Mutating a nanobody against a bacterial mRNA interferase

The target is a bacterial mRNA interferase: MMRRGDIHAVDLDPGRGSEANKRRPAIIVSNDAANATAARLGRGVLTVVPVTSNIDRVYPFQVLLPAAVTGLARDSKAQAEQVRSIAVERVGERLGVVPNAIMLEVADALRLHLGL

The starting nanobody, numbered sequentially along its chain, is: EVQLVESGGGLVQAGGSLRLSCVASGITFYFWSMAWYRQPPGNERDWVATIFRRATLYADSVKGRFTVSRDNAKNTLYLQMNSLEPEDTATYYCWDAVANIWGQGTLVTVSS

Here is the predicted structure of the unmutated complex.
């Protein structure tokens, strides 16, 4: 249902300043045991990485998401610096999936940004 | 500042091969965040391939026919294009996604 690597529409409002906001695609990055529990209970949180179609620059803590391999409508990028917890109720329809090879890049971007 | 210069384009018969080069110059060069795009005449720029740290991914339309490689000593990214088809006719660009720098493009024309 909601699995790590899936791309869902999520409601990120309200946001402040430079935070990602609005309803936009996001990659589920929380582990599937946690995802399944939140889905079963109908409450709890998931961890997501927001996605934007603004690819004017893709920083080392961001990852290019080509539309052709993800199912997104436009070439996009994952913004690991915008990683956040969201309530499961904010998760909408599935828009696509990130191939495993790109999910490794997302993991590297998170490690880089979080100093791990 | 990074500059990218593509070369190797030209006219080729269907079924033929070409190798494109993208030479990077400047103080920063990171192969694993670079991509090839192409713009067919009268159309938008289409993704062709991206070289990531652990893998290279290709558009379905070119998979098996195109291969990206690199030569770190020469700061050069290559696109080997085999079994070319008229639908591959386009201006090909390399892109450094970290620096947000595009090359000027090199025209590939595939005749039937």
């Amino acid at each position: 249902m909601m699995r790590r690597g899936d791309i869902h529409a999520v409601d990120l409002d309200p946001g402040r300043g430079s935070e990602a906001n609005k309803r936009r695609p996001a990659i589920i990055v929380s582990n599937d045991a946690a995802n399944a529990t939140a889905a079963r209970l109908g409450r709890g949180v998931l961890t997501v990485v927001p996605v934007t179609s603004n690819i004017d620059r893709v920083y080392p803590f961001q990852v290019l998401l080509p539309a052709a391999v993800t199912g997104l409508a436009r070439d996009s990028k994952a913004q690991a610096e915008q990683v956040r917890s969201i309530a499961v109720e904010r998760v909408g329809e599935r828009l696509g999936v990130v191939p495993n090879a790109i999910m490794l890049e997302v993991a590297d971007a998170l490690r880089l940004h979080l100093g791990l | 500042e990074v500059q990218l210069v593509e070369s190797g384009g030209g006219l080729v018969q269907a079924g033929g091969s070409l190798r494109l080069s993208c030479v990077a110059s400047g103080i920063t060069f990171y192969f694993w965040s670079m991509a090839w795009y192409r713009q067919p005449p009268g159309n938008e720029r289409d993704w062709v391939a991206t070289i990531f740290r652990r893998a290279t991914l290709y558009a379905d339309s070119v998979k098996g026919r195109f291969t990206v490689s690199r030569d770190n000593a020469k700061n050069t990214l290559y696109l080997q294009m085999n079994s070319l088809e008229p639908e591959d006719t386009a201006t090909y660009y390399c892109w450094d996604a970290v620096a947000n720098i595009w090359g000027q493009g090199t025209l590939v024309t595939v005749s039937s």

All structures and binding effects here are computed, not measured.

What does N100R do in the binder's CDR3 loop, where Asn100 rests against the target's Asp56 and Arg57 and hydrogen-bonds to the Asp56 backbone? It is predicted to impair binding greatly, and no reliable complex emerges. Arginine is probably too long for that hydrogen bond, and it brings positive charge near Arg57.

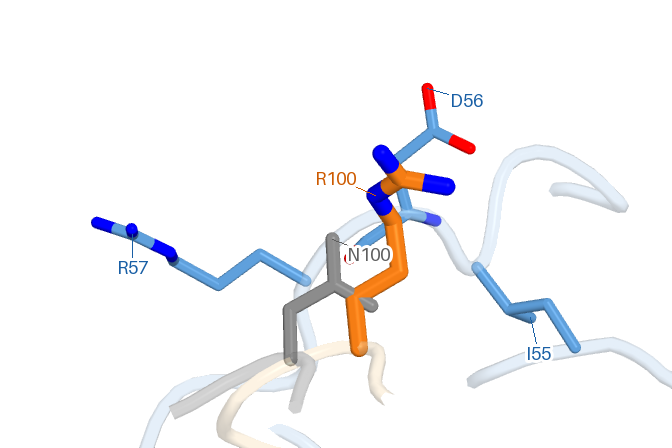
N100R is shown with the old side chain gray, the new one orange, and target residues Ile55, Asp56 and Arg57 blue. Throughout, dashed lines are the polar contacts of just the one model drawn; a bond that most other predictions lack is treated as absent in the text.

How about T50R with R53M in CDR2? The binder's Thr50 touches target Leu64, and its Arg53 backbone hydrogen-bonds to target Glu105. The predicted effect is strongly negative, and the binder's placement becomes uncertain. A long, charged residue may fit poorly against leucine, though either mutation could be responsible.

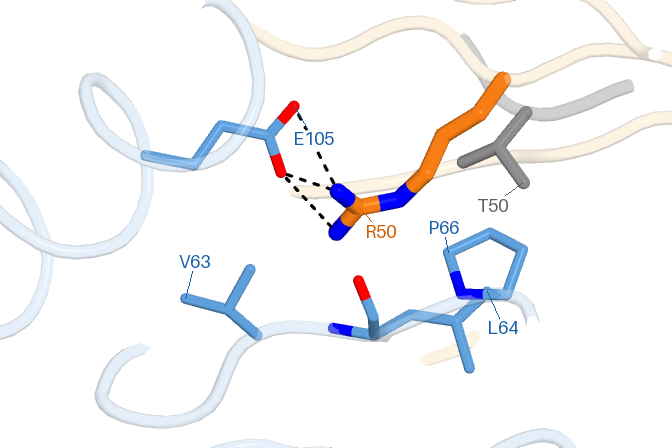
T50R is shown with target residues Val63, Leu64, Pro66 and Glu105.

What follows from F52L with V98I? The binder's Phe52 lies against target Ile102 and Glu105, while its Val98 backbone hydrogen-bonds to target Arg57. This mutant is predicted to impair binding severely and has no dependable structure. Leucine may fill less space than the ring did, but that is not tested separately.

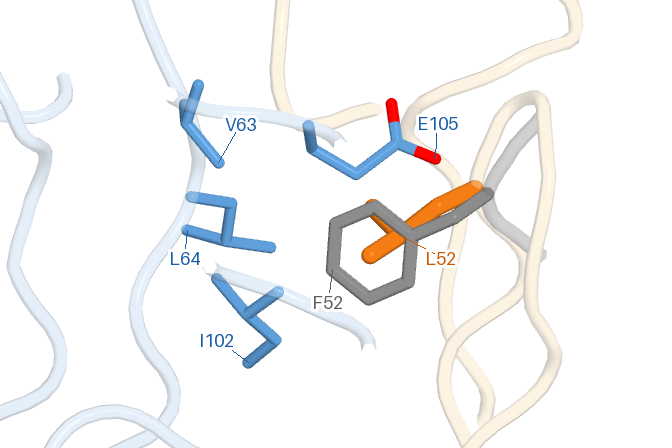
F52L appears beside target residues Ile102 and Glu105.

What if the same ring, against target Ile102 and Glu105, gains a hydroxyl through F52Y? The predicted effect is positive, and this mutant replaces the starting sequence as the best design so far. Tyr52 keeps both contacts, adds target Val63, and hydrogen-bonds to the backbone of target Leu64. Tyrosine likely suits a largely hydrophobic patch that also offers a polar backbone group.

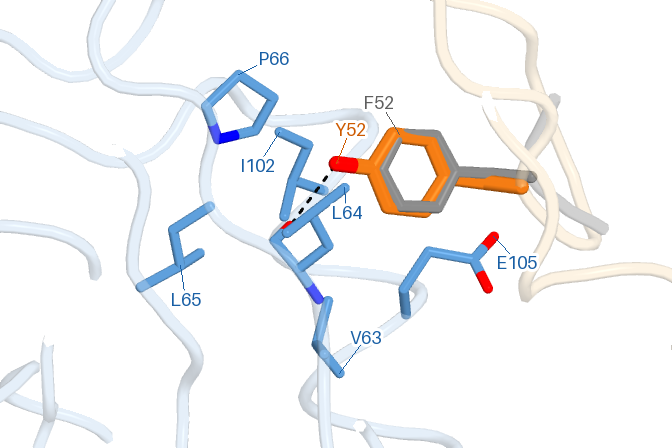
F52Y is shown with target residues Val63, Leu64, Ile102 and Glu105.

With Tyr52 in place, what do R54H and N100R do? The binder's Arg54 touches target Leu104, bonds through its backbone to Glu105 and forms a salt bridge with Asp108, close to the like-charged Arg111. Its Asn100 still meets target Asp56 and Arg57. The pair is predicted to impair binding greatly, leaving the contacts unresolved. Since N100R was damaging alone, this says little about histidine.

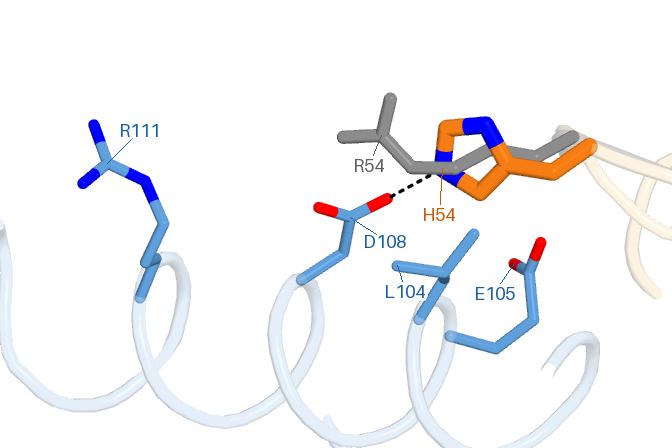
R54H is drawn among target residues Leu104, Glu105, Asp108 and Arg111.

How does Y52P fare, replacing the tyrosine that contacts target Val63, Leu64, Ile102 and Glu105? Its predicted effect is large and negative. Pro52 reaches only Glu105, and the binder's Leu57 loses contact with target Pro99. The missing aromatic ring and hydrogen bond probably account for much of this, and proline may also distort CDR2.

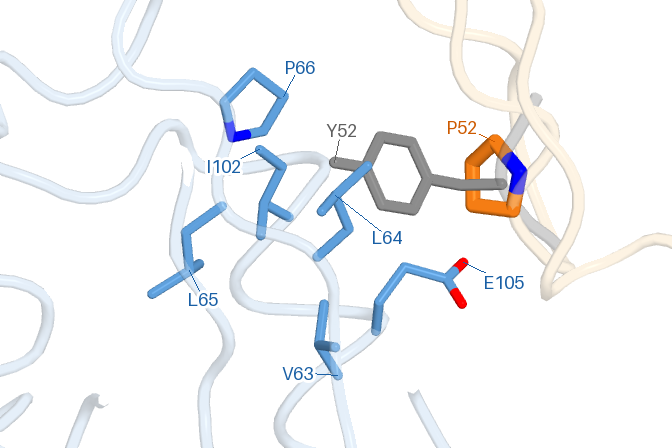
Y52P appears with target residues Val63, Leu64, Ile102 and Glu105.

What about Y52H with T50S, changing two residues that both meet target Leu64? Together they are predicted to impair binding sharply, and no trustworthy arrangement results. Histidine may be too short to reach the backbone as tyrosine does, and serine lacks threonine's methyl group for packing. Their contributions cannot be separated.

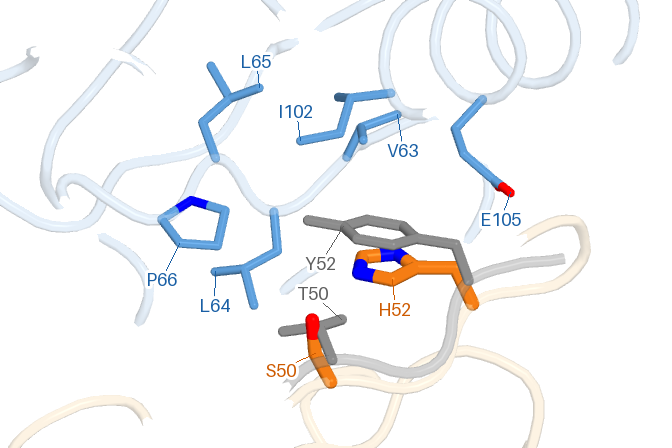
Y52H and T50S are shown with target residues Leu64, Pro66, Ile102 and Glu105.

What happens when R54E reverses the charge of an arginine that pairs with target Asp108 but sits near target Arg111? The predicted effect is strongly negative, with no settled position for the binder. Glutamate could in principle pair with Arg111, but the acidic Asp108 and Glu105 seem to matter more here.

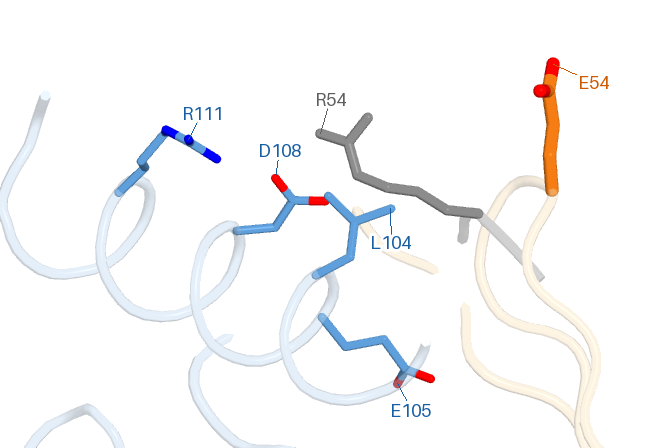
R54E is shown with target residues Leu104, Glu105, Asp108 and Arg111.

What comes of S33V with A99E? The binder's Ser33, in CDR1, has no consistent target contact, and its Ala99, in CDR3, only grazes target Arg57. The mutant is predicted to impair binding greatly. Val33 finds no steady partner, while Glu99 gains a salt bridge with Arg57. However, the binder's Arg53 loses its backbone bond to target Glu105, and its Arg54 and Leu57 come away from target Leu104 and Pro99. The new charge pair apparently cannot offset a loosened CDR2.

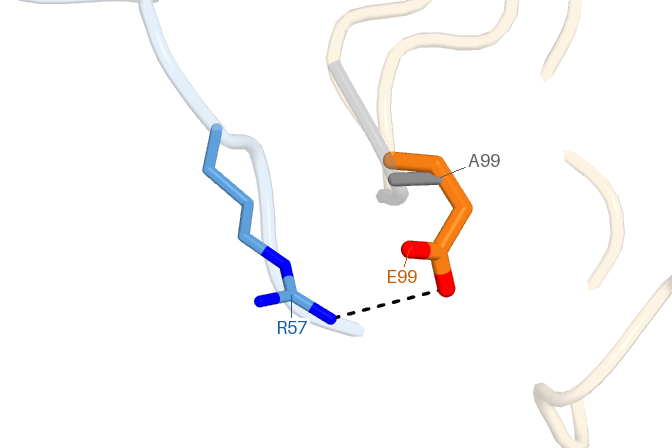
A99E appears beside target Arg57.

And if that alanine near target Arg57 takes the opposite charge, A99R, while L57I changes the CDR2 leucine touching target Pro99 and Ile102? This pair is predicted to improve binding, and both mutations join Tyr52 in the best design so far. Ile57 keeps Ile102 and trades Pro99 for target Val69, while Arg99 only brushes Arg57. Isoleucine's branching may suit this hydrophobic surface, although neither mutation is tested alone.

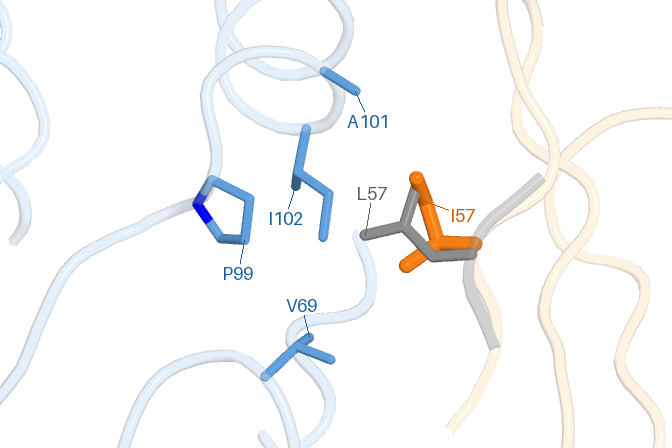
L57I is shown with target residues Val69, Pro99, Ala101 and Ile102.

What do I57F and A97G do? The binder's Ile57 sits against target Val69 and Ile102, and its Ala97 touches target Val58, the two backbones sharing a hydrogen bond. A large negative effect is predicted, without a reliable structure. Phenylalanine may crowd its site, while glycine may loosen CDR3 where it pairs with the target.

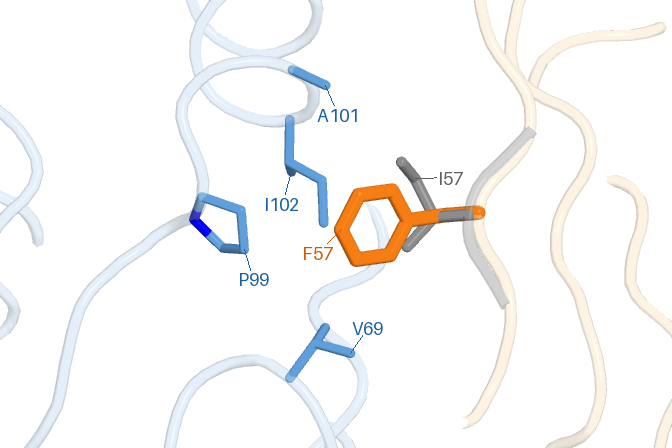
I57F is drawn with target residues Val69, Pro99, Ala101 and Ile102.

How do two valines fare, T50V at the contact with target Leu64 and R54V at the contacts with target Leu104, Glu105 and Asp108? They are predicted to impair binding severely, and the complex is uncertain. Valine resembles threonine in shape but cannot replace arginine's salt bridge, so R54V seems the likelier cause.

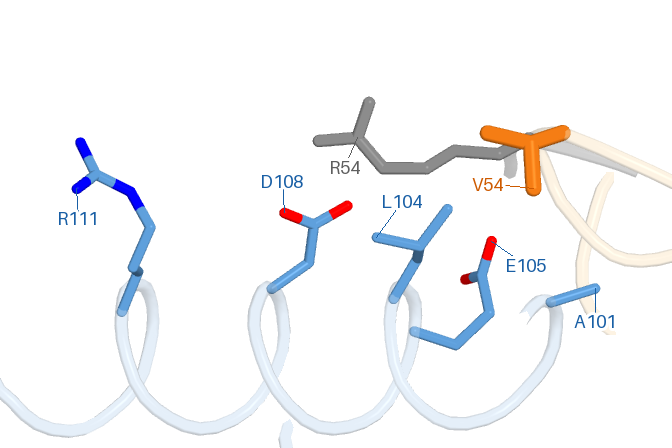
R54V appears with target residues Leu104, Glu105, Asp108 and Arg111.

What about I57R with N100Y, where the binder's Ile57 meets target Val69 and Ile102 and its Asn100 bonds to the target's Asp56 backbone? The predicted effect is strongly negative, and no new contacts can be assigned with confidence. Charge on a hydrophobic patch could be costly, as could a bulky ring in place of a small amide.

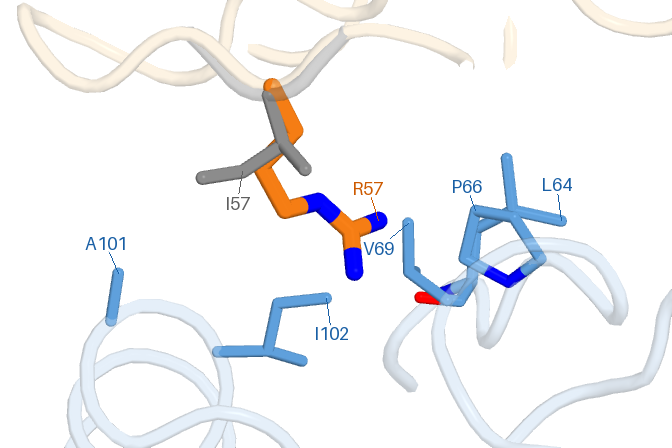
I57R is laid onto the earlier design's pose, with target residues Leu64, Pro66, Val69 and Ile102.

What results from R53W with W95M? In the best design so far, Arg53 forms a salt bridge and a backbone hydrogen bond with target Glu105, and also bonds to the target's Pro60 backbone. The binder's Trp95, in CDR3, covers target Ile55 and Leu64. These mutations are predicted to impair binding greatly, leaving the docking unclear. Losing either the charge pair or the broad aromatic face could explain it.

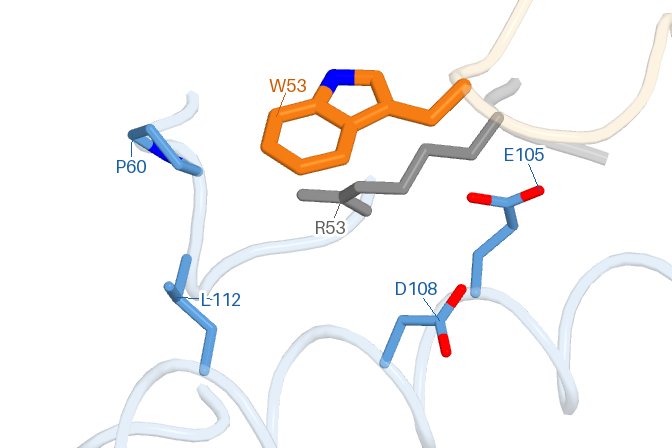
R53W is shown with target residues Pro60, Glu105, Asp108 and Leu112.

What if R53G replaces that same arginine at target Pro60 and Glu105, while S33K lengthens the unengaged serine? The predicted effect is large and negative. Lys33 gains a hydrogen bond to the target's Gln62 backbone, but Gly53 keeps only its backbone bond to Glu105, and the binder's Tyr52 loses its packing against target Leu64. The losses in CDR2 probably outweigh the added bond.

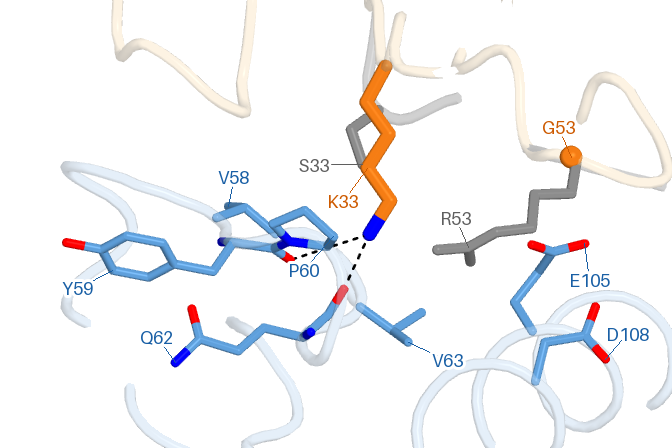
R53G and S33K appear with target residues Pro60, Gln62 and Glu105.

How do W32F and V98E fare? The binder's Trp32, in CDR1, skims target Pro60, and its Val98 backbone bonds to target Arg57. The pair is predicted to improve binding, and both mutations are kept. Phe32 has no lasting target contact, while Glu98 retains the backbone bond and now rests against Pro60. That packing may help, as may negative charge near Arg57, but no salt bridge appears and neither mutation can take sole credit.

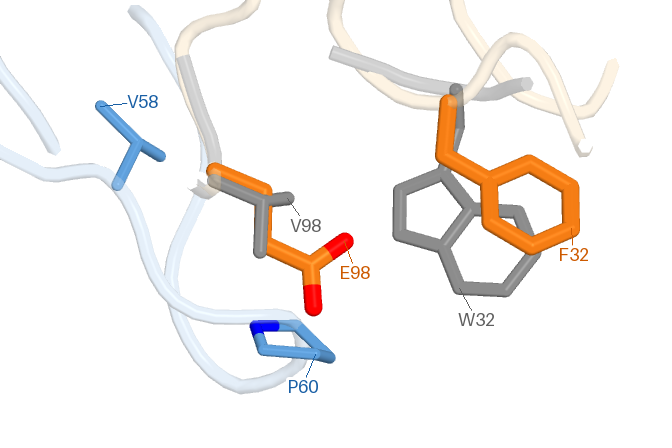
V98E and W32F are shown with target residues Val58 and Pro60.

The best design overall carries W32F, F52Y, L57I, V98E and A99R, which together are predicted to improve binding greatly over the start, with a confidently modelled interface: EVQLVESGGGLVQAGGSLRLSCVASGITFYFFSMAWYRQPPGNERDWVATIYRRATIYADSVKGRFTVSRDNAKNTLYLQMNSLEPEDTATYYCWDAERNIWGQGTLVTVSS

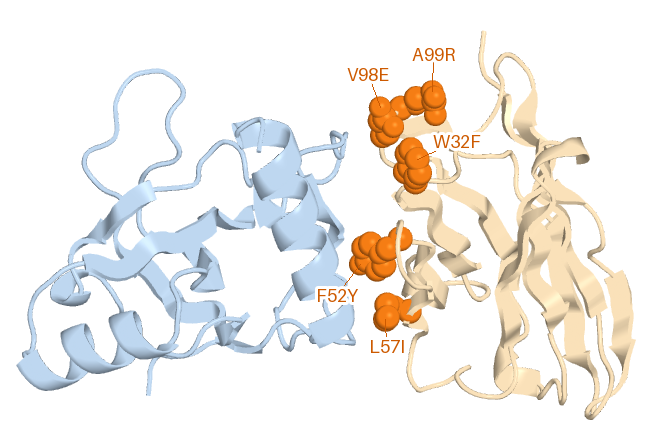
The whole final complex shows the target in pale blue, the binder in pale orange, and side chains that differ from the start as orange spheres.

What, then, does this target want from a binder? The predictions favor a hydrophobic center with well-placed polar groups. Binder Tyr52 covers target Val63, Leu64, Ile102 and Glu105 while bonding to the Leu64 backbone, and a branched aliphatic residue at binder position 57 meets target Val69 and Ile102. The binder's compact Thr50 and broad Trp95 also cover Leu64. In the framework, never varied here, Trp47 lies on target Pro66, Ala68 and Val69, and Tyr37 bonds to target Asp75.

Around that center, the predictions favor arginines at binder positions 53 and 54, facing the target's acidic Glu105 and Asp108. They also favor a CDR3 that follows target Asp56 to Val58 through hydrogen bonds involving backbone groups, using Ala97, Glu98 and Asn100. They disfavor proline at binder position 52, glutamate at 54 and arginine at 100. Paired mutations also suggest, less certainly, avoiding smaller residues at 52, aromatic or charged ones at 57, and new polar contacts gained at the expense of CDR2's fit.